The target is a de novo designed protein.

Target sequence: TLQQDRSPDVINIHSLDEYHNIVSENILTVLWFWASDCGPCKEIEEPLKKMAEDFPNVVFAKVNAEENQKIVEKLNVKSLPTAIIAKGGKYLGHVVGADPDRLREKVQNIIANLEHHHHHH

Starting nanobody, numbered sequentially like the target: QVQLVESGGGLVQAGGSLRLSCAASGITSDIISVGWYRQAPGKERELVAGIDIIFDNTYYADSVKGRFTISRDNAKNTVYLQMNSLKPEDTAVYYCAAIRLTDPDYDYWGQGTQVTVSS

Computed backbone of the complex, before any changes:
Amino acid sequence: TLQQDRSPDVINIHSLDEYHNIVSENILTVLWFWASDCGPCKEIEEPLKKMAEDFPNVVFAKVNAEENQKIVEKLNVKSLPTAIIAKGGKYLGHVVGADPDRLREKVQNIIANLEHHHHHH
Amino acid sequence: QVQLVESGGGLVQAGGSLRLSCAASGITSDIISVGWYRQAPGKERELVAGIDIIFDNTYYADSVKGRFTISRDNAKNTVYLQMNSLKPEDTAVYYCAAIRLTDPDYDYWGQGTQVTVSS
């Protein structure tokens, strides 16, 4: 079939349950930590949407730091925005600050490494 | 499964030193850091020092910077906390913890070791 699938939008995470579900999935996921009073966070929104379109097999999710302070503290996220990259509950990397080029590069490198584990059947 | 066994606690005079050890076994790929937390009577548990497992970065609470040093010996799967220039306010039960990327209710914790600093 020609169906793909999934929307290229960035998913918003507003709760611990949503965070847990997303981070535990066996799909490469970029968790972008943000807050409503974070100016630099607004600068990355459009680049983040474009990355979601460019990488349709990667889940891009925003984590509202104001609503998930326990998660922010647990992961030692000290400044916003910060992206954390995970798959299947495993931490794979992060980028601190509004640096979309660095985030794109890190995601591309991780995808390339994962593609060396091609599976049949 | 992850198991954590602390040792090295005890009674020490102010200005003295102690070295805590945390022997870890069963570390799995969902563990993002291992470190030390402490809880004094009537207070909430607080971070003291930690090591990111994947990137081997260290981090410290402001109250212990310059006095405490966290390290690990990968060959022994052991994390150490060297505590120098101890103060009475460092008195607490110290816990080793293995922190997971997921929900904190599933983090792994040791039983704790008492550190008491007399004035």

All structures and effects on binding are a model's predictions, not measurements.

## Trial 1

With mutations I99D and L101F, predicted binding improves over the starting design. In CDR3, Asp99 adds a salt bridge to target Lys74. Phe101 keeps leucine's contacts, including a backbone hydrogen bond to target Tyr19, and also reaches Ile84 and Ala86, plausibly filling this hydrophobic patch better. Either mutation could be responsible, and the pair becomes the parent sequence.

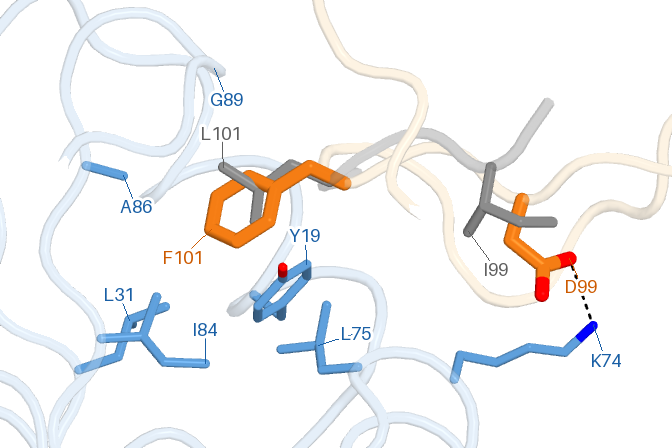
L101F and I99D near target Tyr19, Lys74, Ile84 and Ala86, with old side chains gray, new ones orange and target residues blue. In every panel, a dashed line is a polar contact in that particular model; the discussion ignores those that don't recur across predictions.

## Trial 2

Next come S33N and R100S. The predicted verdict is a large gain. In CDR1, Ser33 has no steady contact, whereas the longer Asn33 hydrogen-bonds to target Asn76 and the Lys74 backbone. Binder position 100 makes no steady contact before or after, while binder Asp30 gains a salt bridge to target Lys90. Both mutations carry forward.

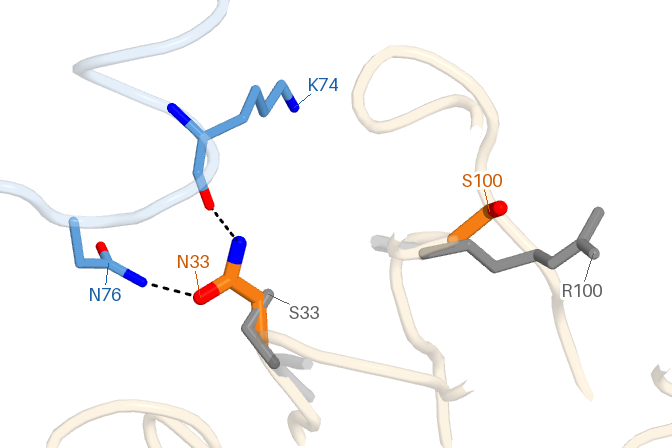
S33N and R100S with target Lys74 and Asn76.

## Trial 3

N33S, I53T and T102E modify the binder, and its expected affinity falls sharply. Ser33 gives up asparagine's hydrogen bonds. Glu102 packs against target His20 instead of threonine's partners, Val23 and Gly89. In CDR2, position 53 hardly meets the target with either side chain. The parent sequence stays.

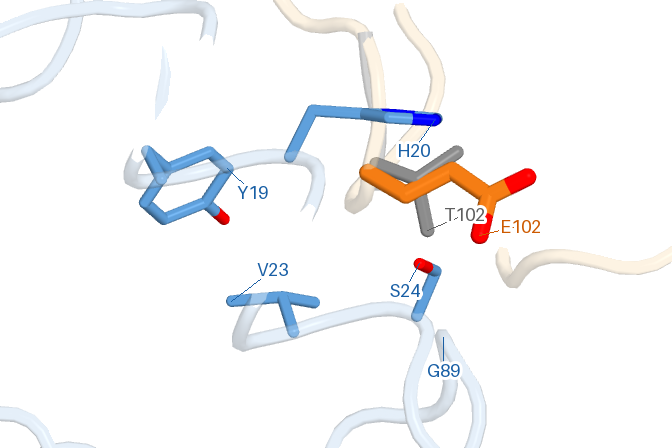
T102E with target His20, Val23 and Gly89.

## Trial 4

With I53L and I54W, modelled binding deteriorates greatly. Trp54 still lies against target Leu75, Ile84 and Tyr91, but loses isoleucine's backbone hydrogen bonds to Tyr91 and His94. Neighboring binder Phe55 loses target Val77 and Thr82, suggesting that the bulky ring displaces the loop. Leu53 has no steady contact.

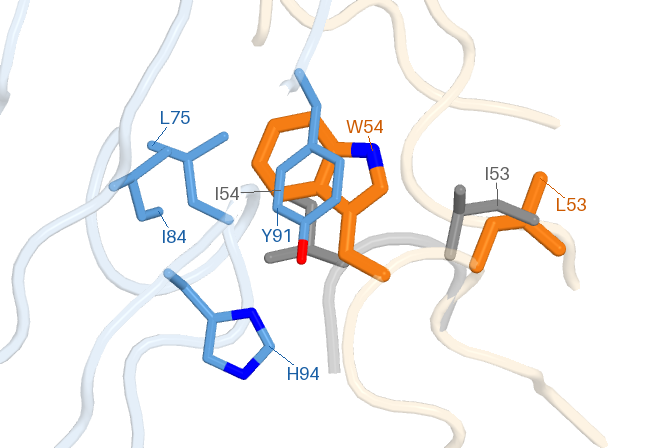
I54W and I53L with target Leu75, Ile84, Tyr91 and His94.

## Trial 5

For I32F, N33Q and D103A, the prediction is a large loss. The model cannot place this variant reliably, so its contacts are unknown. In the parent sequence, Ile32 grazes target Lys74 and Leu75, Asn33 bonds to Lys74 and Asn76, and Asp103 bonds to His20. Glutamine may overreach, and alanine has no side-chain hydrogen bond to offer.

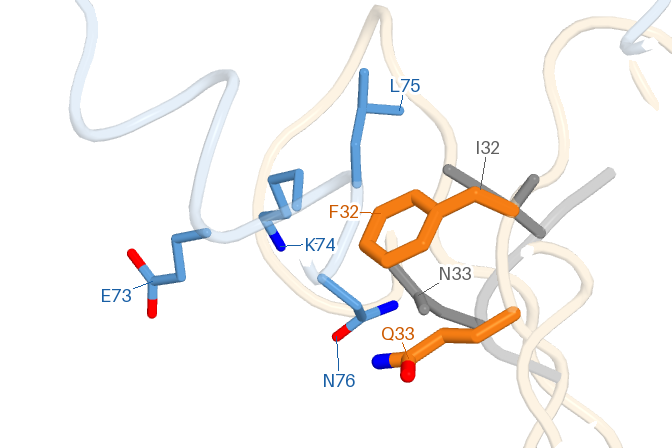
I32F and N33Q laid onto the parent's pose, beside target Lys74, Leu75 and Asn76.

## Trial 6

I54V and F101Y enter the binder, and computed affinity drops steeply. No dependable pose emerges. Both original residues pack against target Leu75, Ile84 and Tyr91. Valine may underfill that surface, while tyrosine brings a hydroxyl into largely nonpolar surroundings.

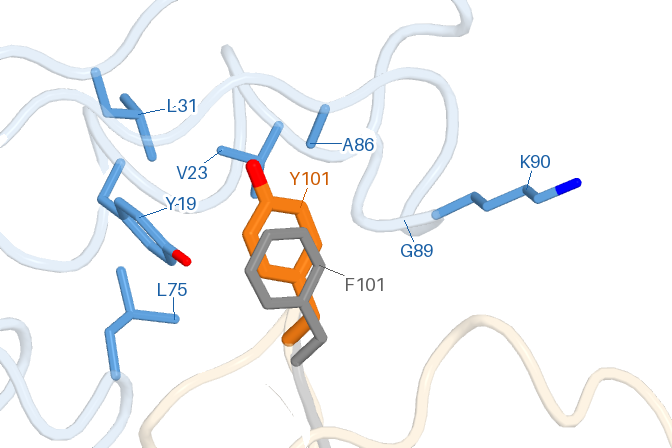
F101Y with target Tyr19, Val23, Leu75 and Ala86.

## Trial 7

With N33S and T102E, predicted binding is far weaker than for the parent sequence. This repeats trial 3 without I53T, so that mutation is not needed for the loss. Ser33 again lacks the bonds to target Lys74 and Asn76, and Glu102 trades Val23 for His20 and Ser24. Their separate effects remain unresolved.

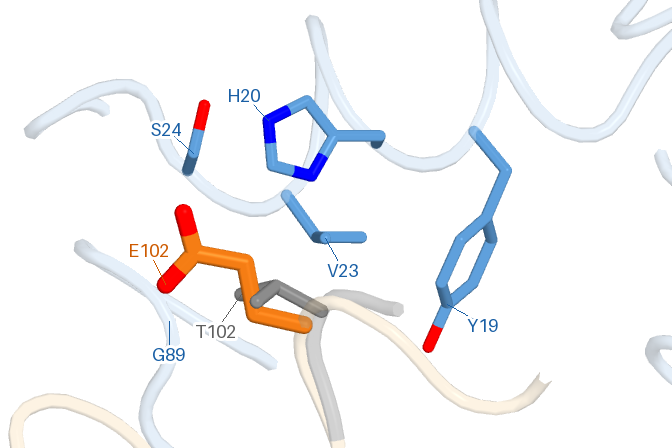
T102E with target His20, Val23, Ser24 and Gly89.

## Trial 8

The mutations are F55P, D99P and F101I, and the computed verdict is a heavy loss. The binder's placement becomes uncertain. Gone are the acid that pairs with target Lys74 and two aromatic rings, including Phe55, which covers target Val77, Thr82, Ile84, His94 and Val96. The prolines may also distort their loops.

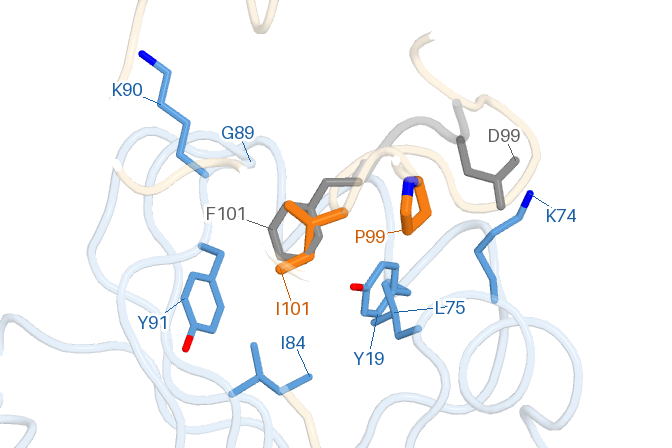
F101I and D99P with target Tyr19, Lys74, Leu75 and Ile84.

## Trial 9

Through I54T, F101L and D105F, expected affinity falls a long way. Without a trustworthy pose, only the old contacts offer clues. Threonine puts a polar group where Ile54 meets target Leu75 and Ile84, and leucine offers less surface than Phe101. Phenylalanine replaces an aspartate lying against target Leu16.

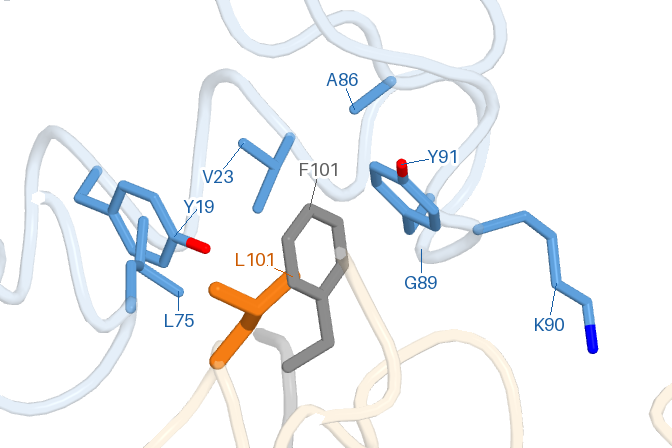
F101L laid onto the parent's pose, near target Tyr19, Leu75 and Ala86.

## Trial 10

With D30S, I31F and D107I, modelled binding improves. Ser30 preserves aspartate's hydrogen bonds to the backbones of target Gly89 and Tyr91, but not its salt bridge to Lys90. Phe31 and Ile107 make no steady contact. Binder Ile32 now packs against target Lys74 and Leu75, while Asp99 and Asn33 lose their bonds to Lys74. These mixed changes do not clearly explain the gain. This variant becomes the parent sequence.

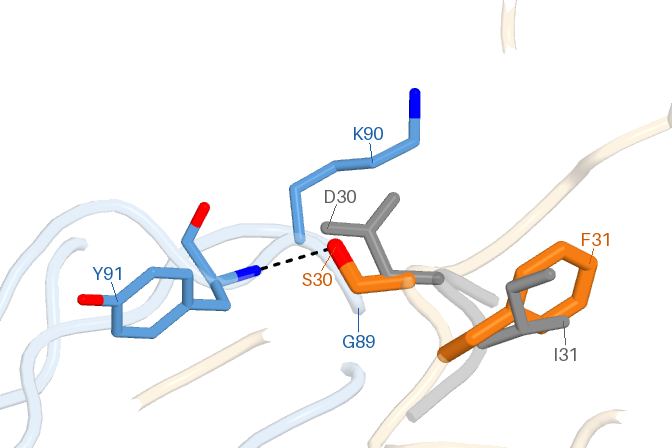
D30S and I31F with target Gly89, Lys90 and Tyr91.

## Trial 11

For F101L and D105P, the predicted verdict is a loss. Leu101 keeps the backbone bond to target Tyr19 but leaves Leu75, Ile84, Ala86 and Tyr91, touching Gly89 and Lys90 instead. Pro105 cannot form the salt bridges that Asp105 now makes with target Lys70 and Lys74. Both packing and charge pairing probably suffer.

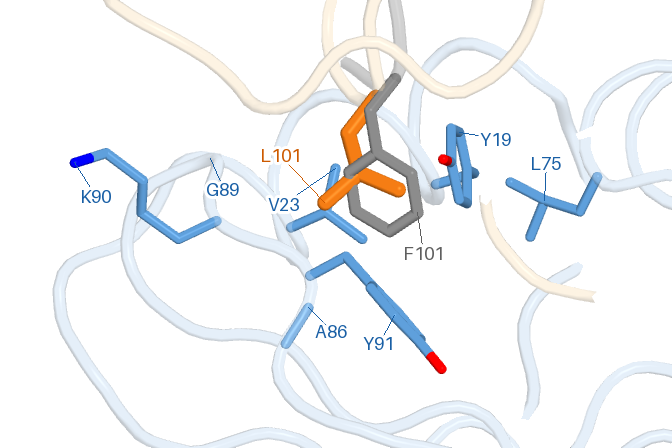
F101L with target Tyr19, Leu75, Ala86 and Tyr91.

## Trial 12

D52L and D103Y alter the binder, and its computed affinity declines sharply. Leu52 still touches target Asn76, and Tyr103 rests against His20, but both aspartates' hydrogen bonds disappear. Binder Asn33 also loses its bond to Asn76. Packing alone seems a poor substitute at these polar sites.

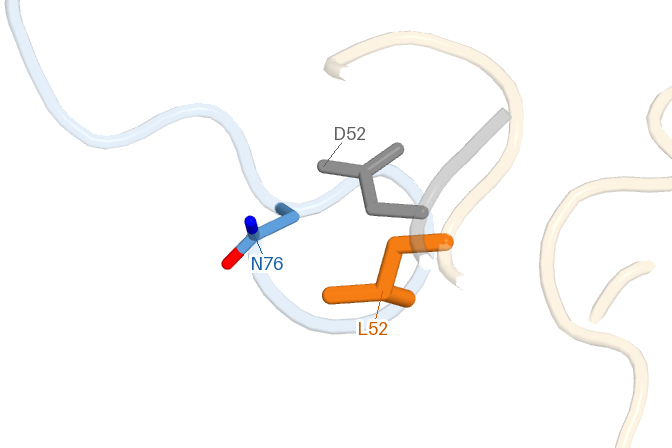
D52L with target Asn76.

## Trial 13

With S29V and S30T, predicted binding deteriorates. Val29 touches target Gly89 as serine does. Thr30 retains the bonds to Gly89 and Tyr91, but its packing shifts from Lys90 to Tyr91. Elsewhere, the links from binder Ile54 to target His94 and from binder Asp105 to target Lys74 lapse, so the branched side chains may nudge the pose.

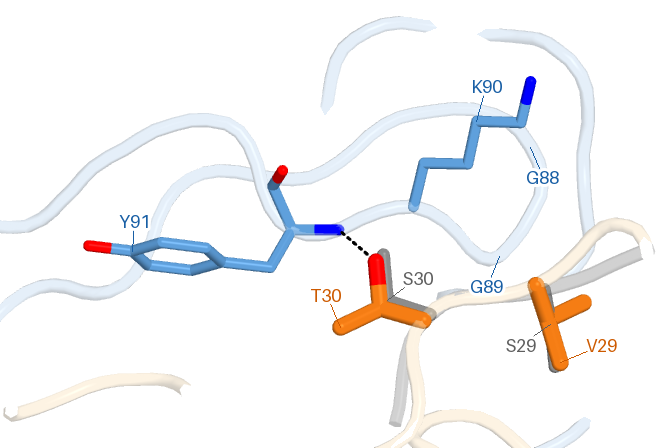
S30T and S29V with target Gly89, Lys90 and Tyr91.

## Trial 14

The mutations are S29D, F101W and D105E, and the model predicts a loss. Asp29 only brushes target Gly89, where serine packs. Trp101 keeps most of phenylalanine's contacts and reaches target Leu31, but leaves Tyr91. Glu105 pairs with target Lys70 but no longer Lys74. No single cause stands out.

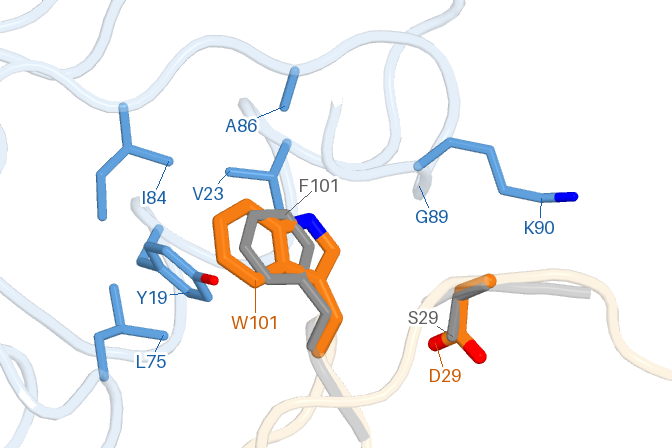
F101W and S29D with target Tyr19, Ile84, Ala86 and Gly89.

## Trial 15

S30F and F101Y modify the binder, and expected affinity falls markedly. Phe30 lies along target Gly89, Lys90 and Tyr91 without serine's hydrogen bonds. Tyr101 reaches target Leu31 but loses Leu75, Ile84 and Tyr91, perhaps shifting to accommodate its hydroxyl.

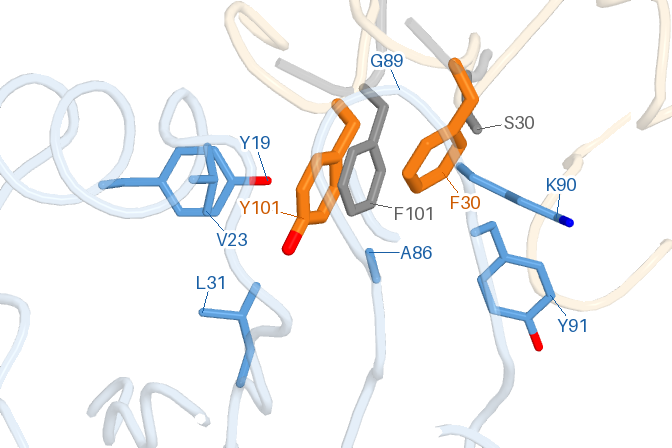
F101Y and S30F with target Tyr19, Leu31, Gly89 and Tyr91.

## Trial 16

With S30L and F101G, computed binding deteriorates severely. No reliable placement is found. Leucine lacks the hydroxyl that Ser30 offers the target's Tyr91 backbone, and glycine removes the ring covering target Val23, Leu75, Ile84 and Ala86, presumably leaving that patch unfilled.

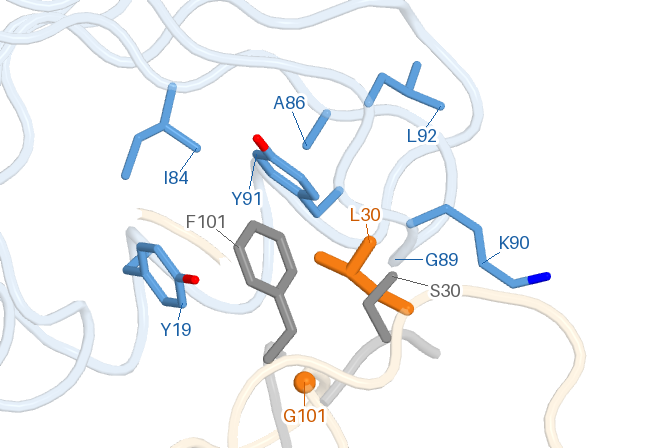
F101G and S30L laid onto the parent's pose, near target Ile84, Ala86, Gly89 and Tyr91.

## What the target wants

The best design comes from trial 10 and carries D30S, I31F, S33N, I99D, R100S, L101F and D107I. It has a confidently modelled interface and is predicted to bind far better than the starting nanobody.

Final sequence: QVQLVESGGGLVQAGGSLRLSCAASGITSSFINVGWYRQAPGKERELVAGIDIIFDNTYYADSVKGRFTISRDNAKNTVYLQMNSLKPEDTAVYYCAADSFTDPDYIYWGQGTQVTVSS

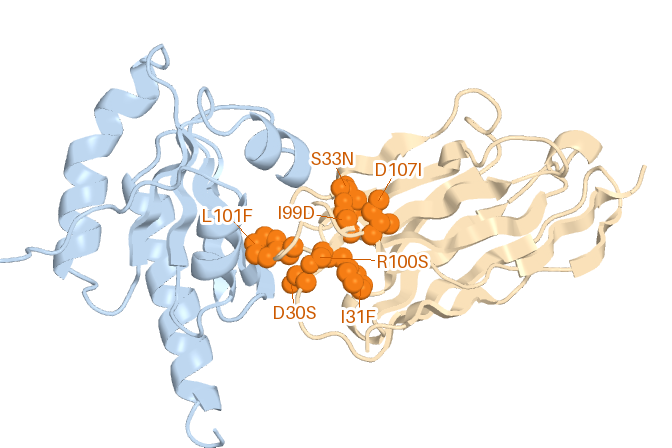
The final complex, with the target pale blue, the binder pale orange and mutated side chains as orange spheres.

Since every trial combines mutations, individual preferences are inferences. The predictions favor a hydrophobic center, with binder Phe101 against target Val23, Leu75, Ile84 and Ala86, Ile54 against Ile84 and Tyr91, and Phe55 across Val77, Thr82 and Val96. Fit appears to matter, as variants with smaller, larger or more polar replacements for Ile54 or Phe101 all fare worse.

Around that center, the predictions favor compact polar side chains: binder Ser30 for the target backbone at Gly89 and Tyr91, Asn33 and Asp52 for target Asn76, Thr102 and Asp103 near His20, and Asp105 for Lys70 and Lys74. They argue against bulky hydrophobic residues at these hydrogen-bonding positions, and against changes that disturb the backbone bonds of binder residues 30 and 54.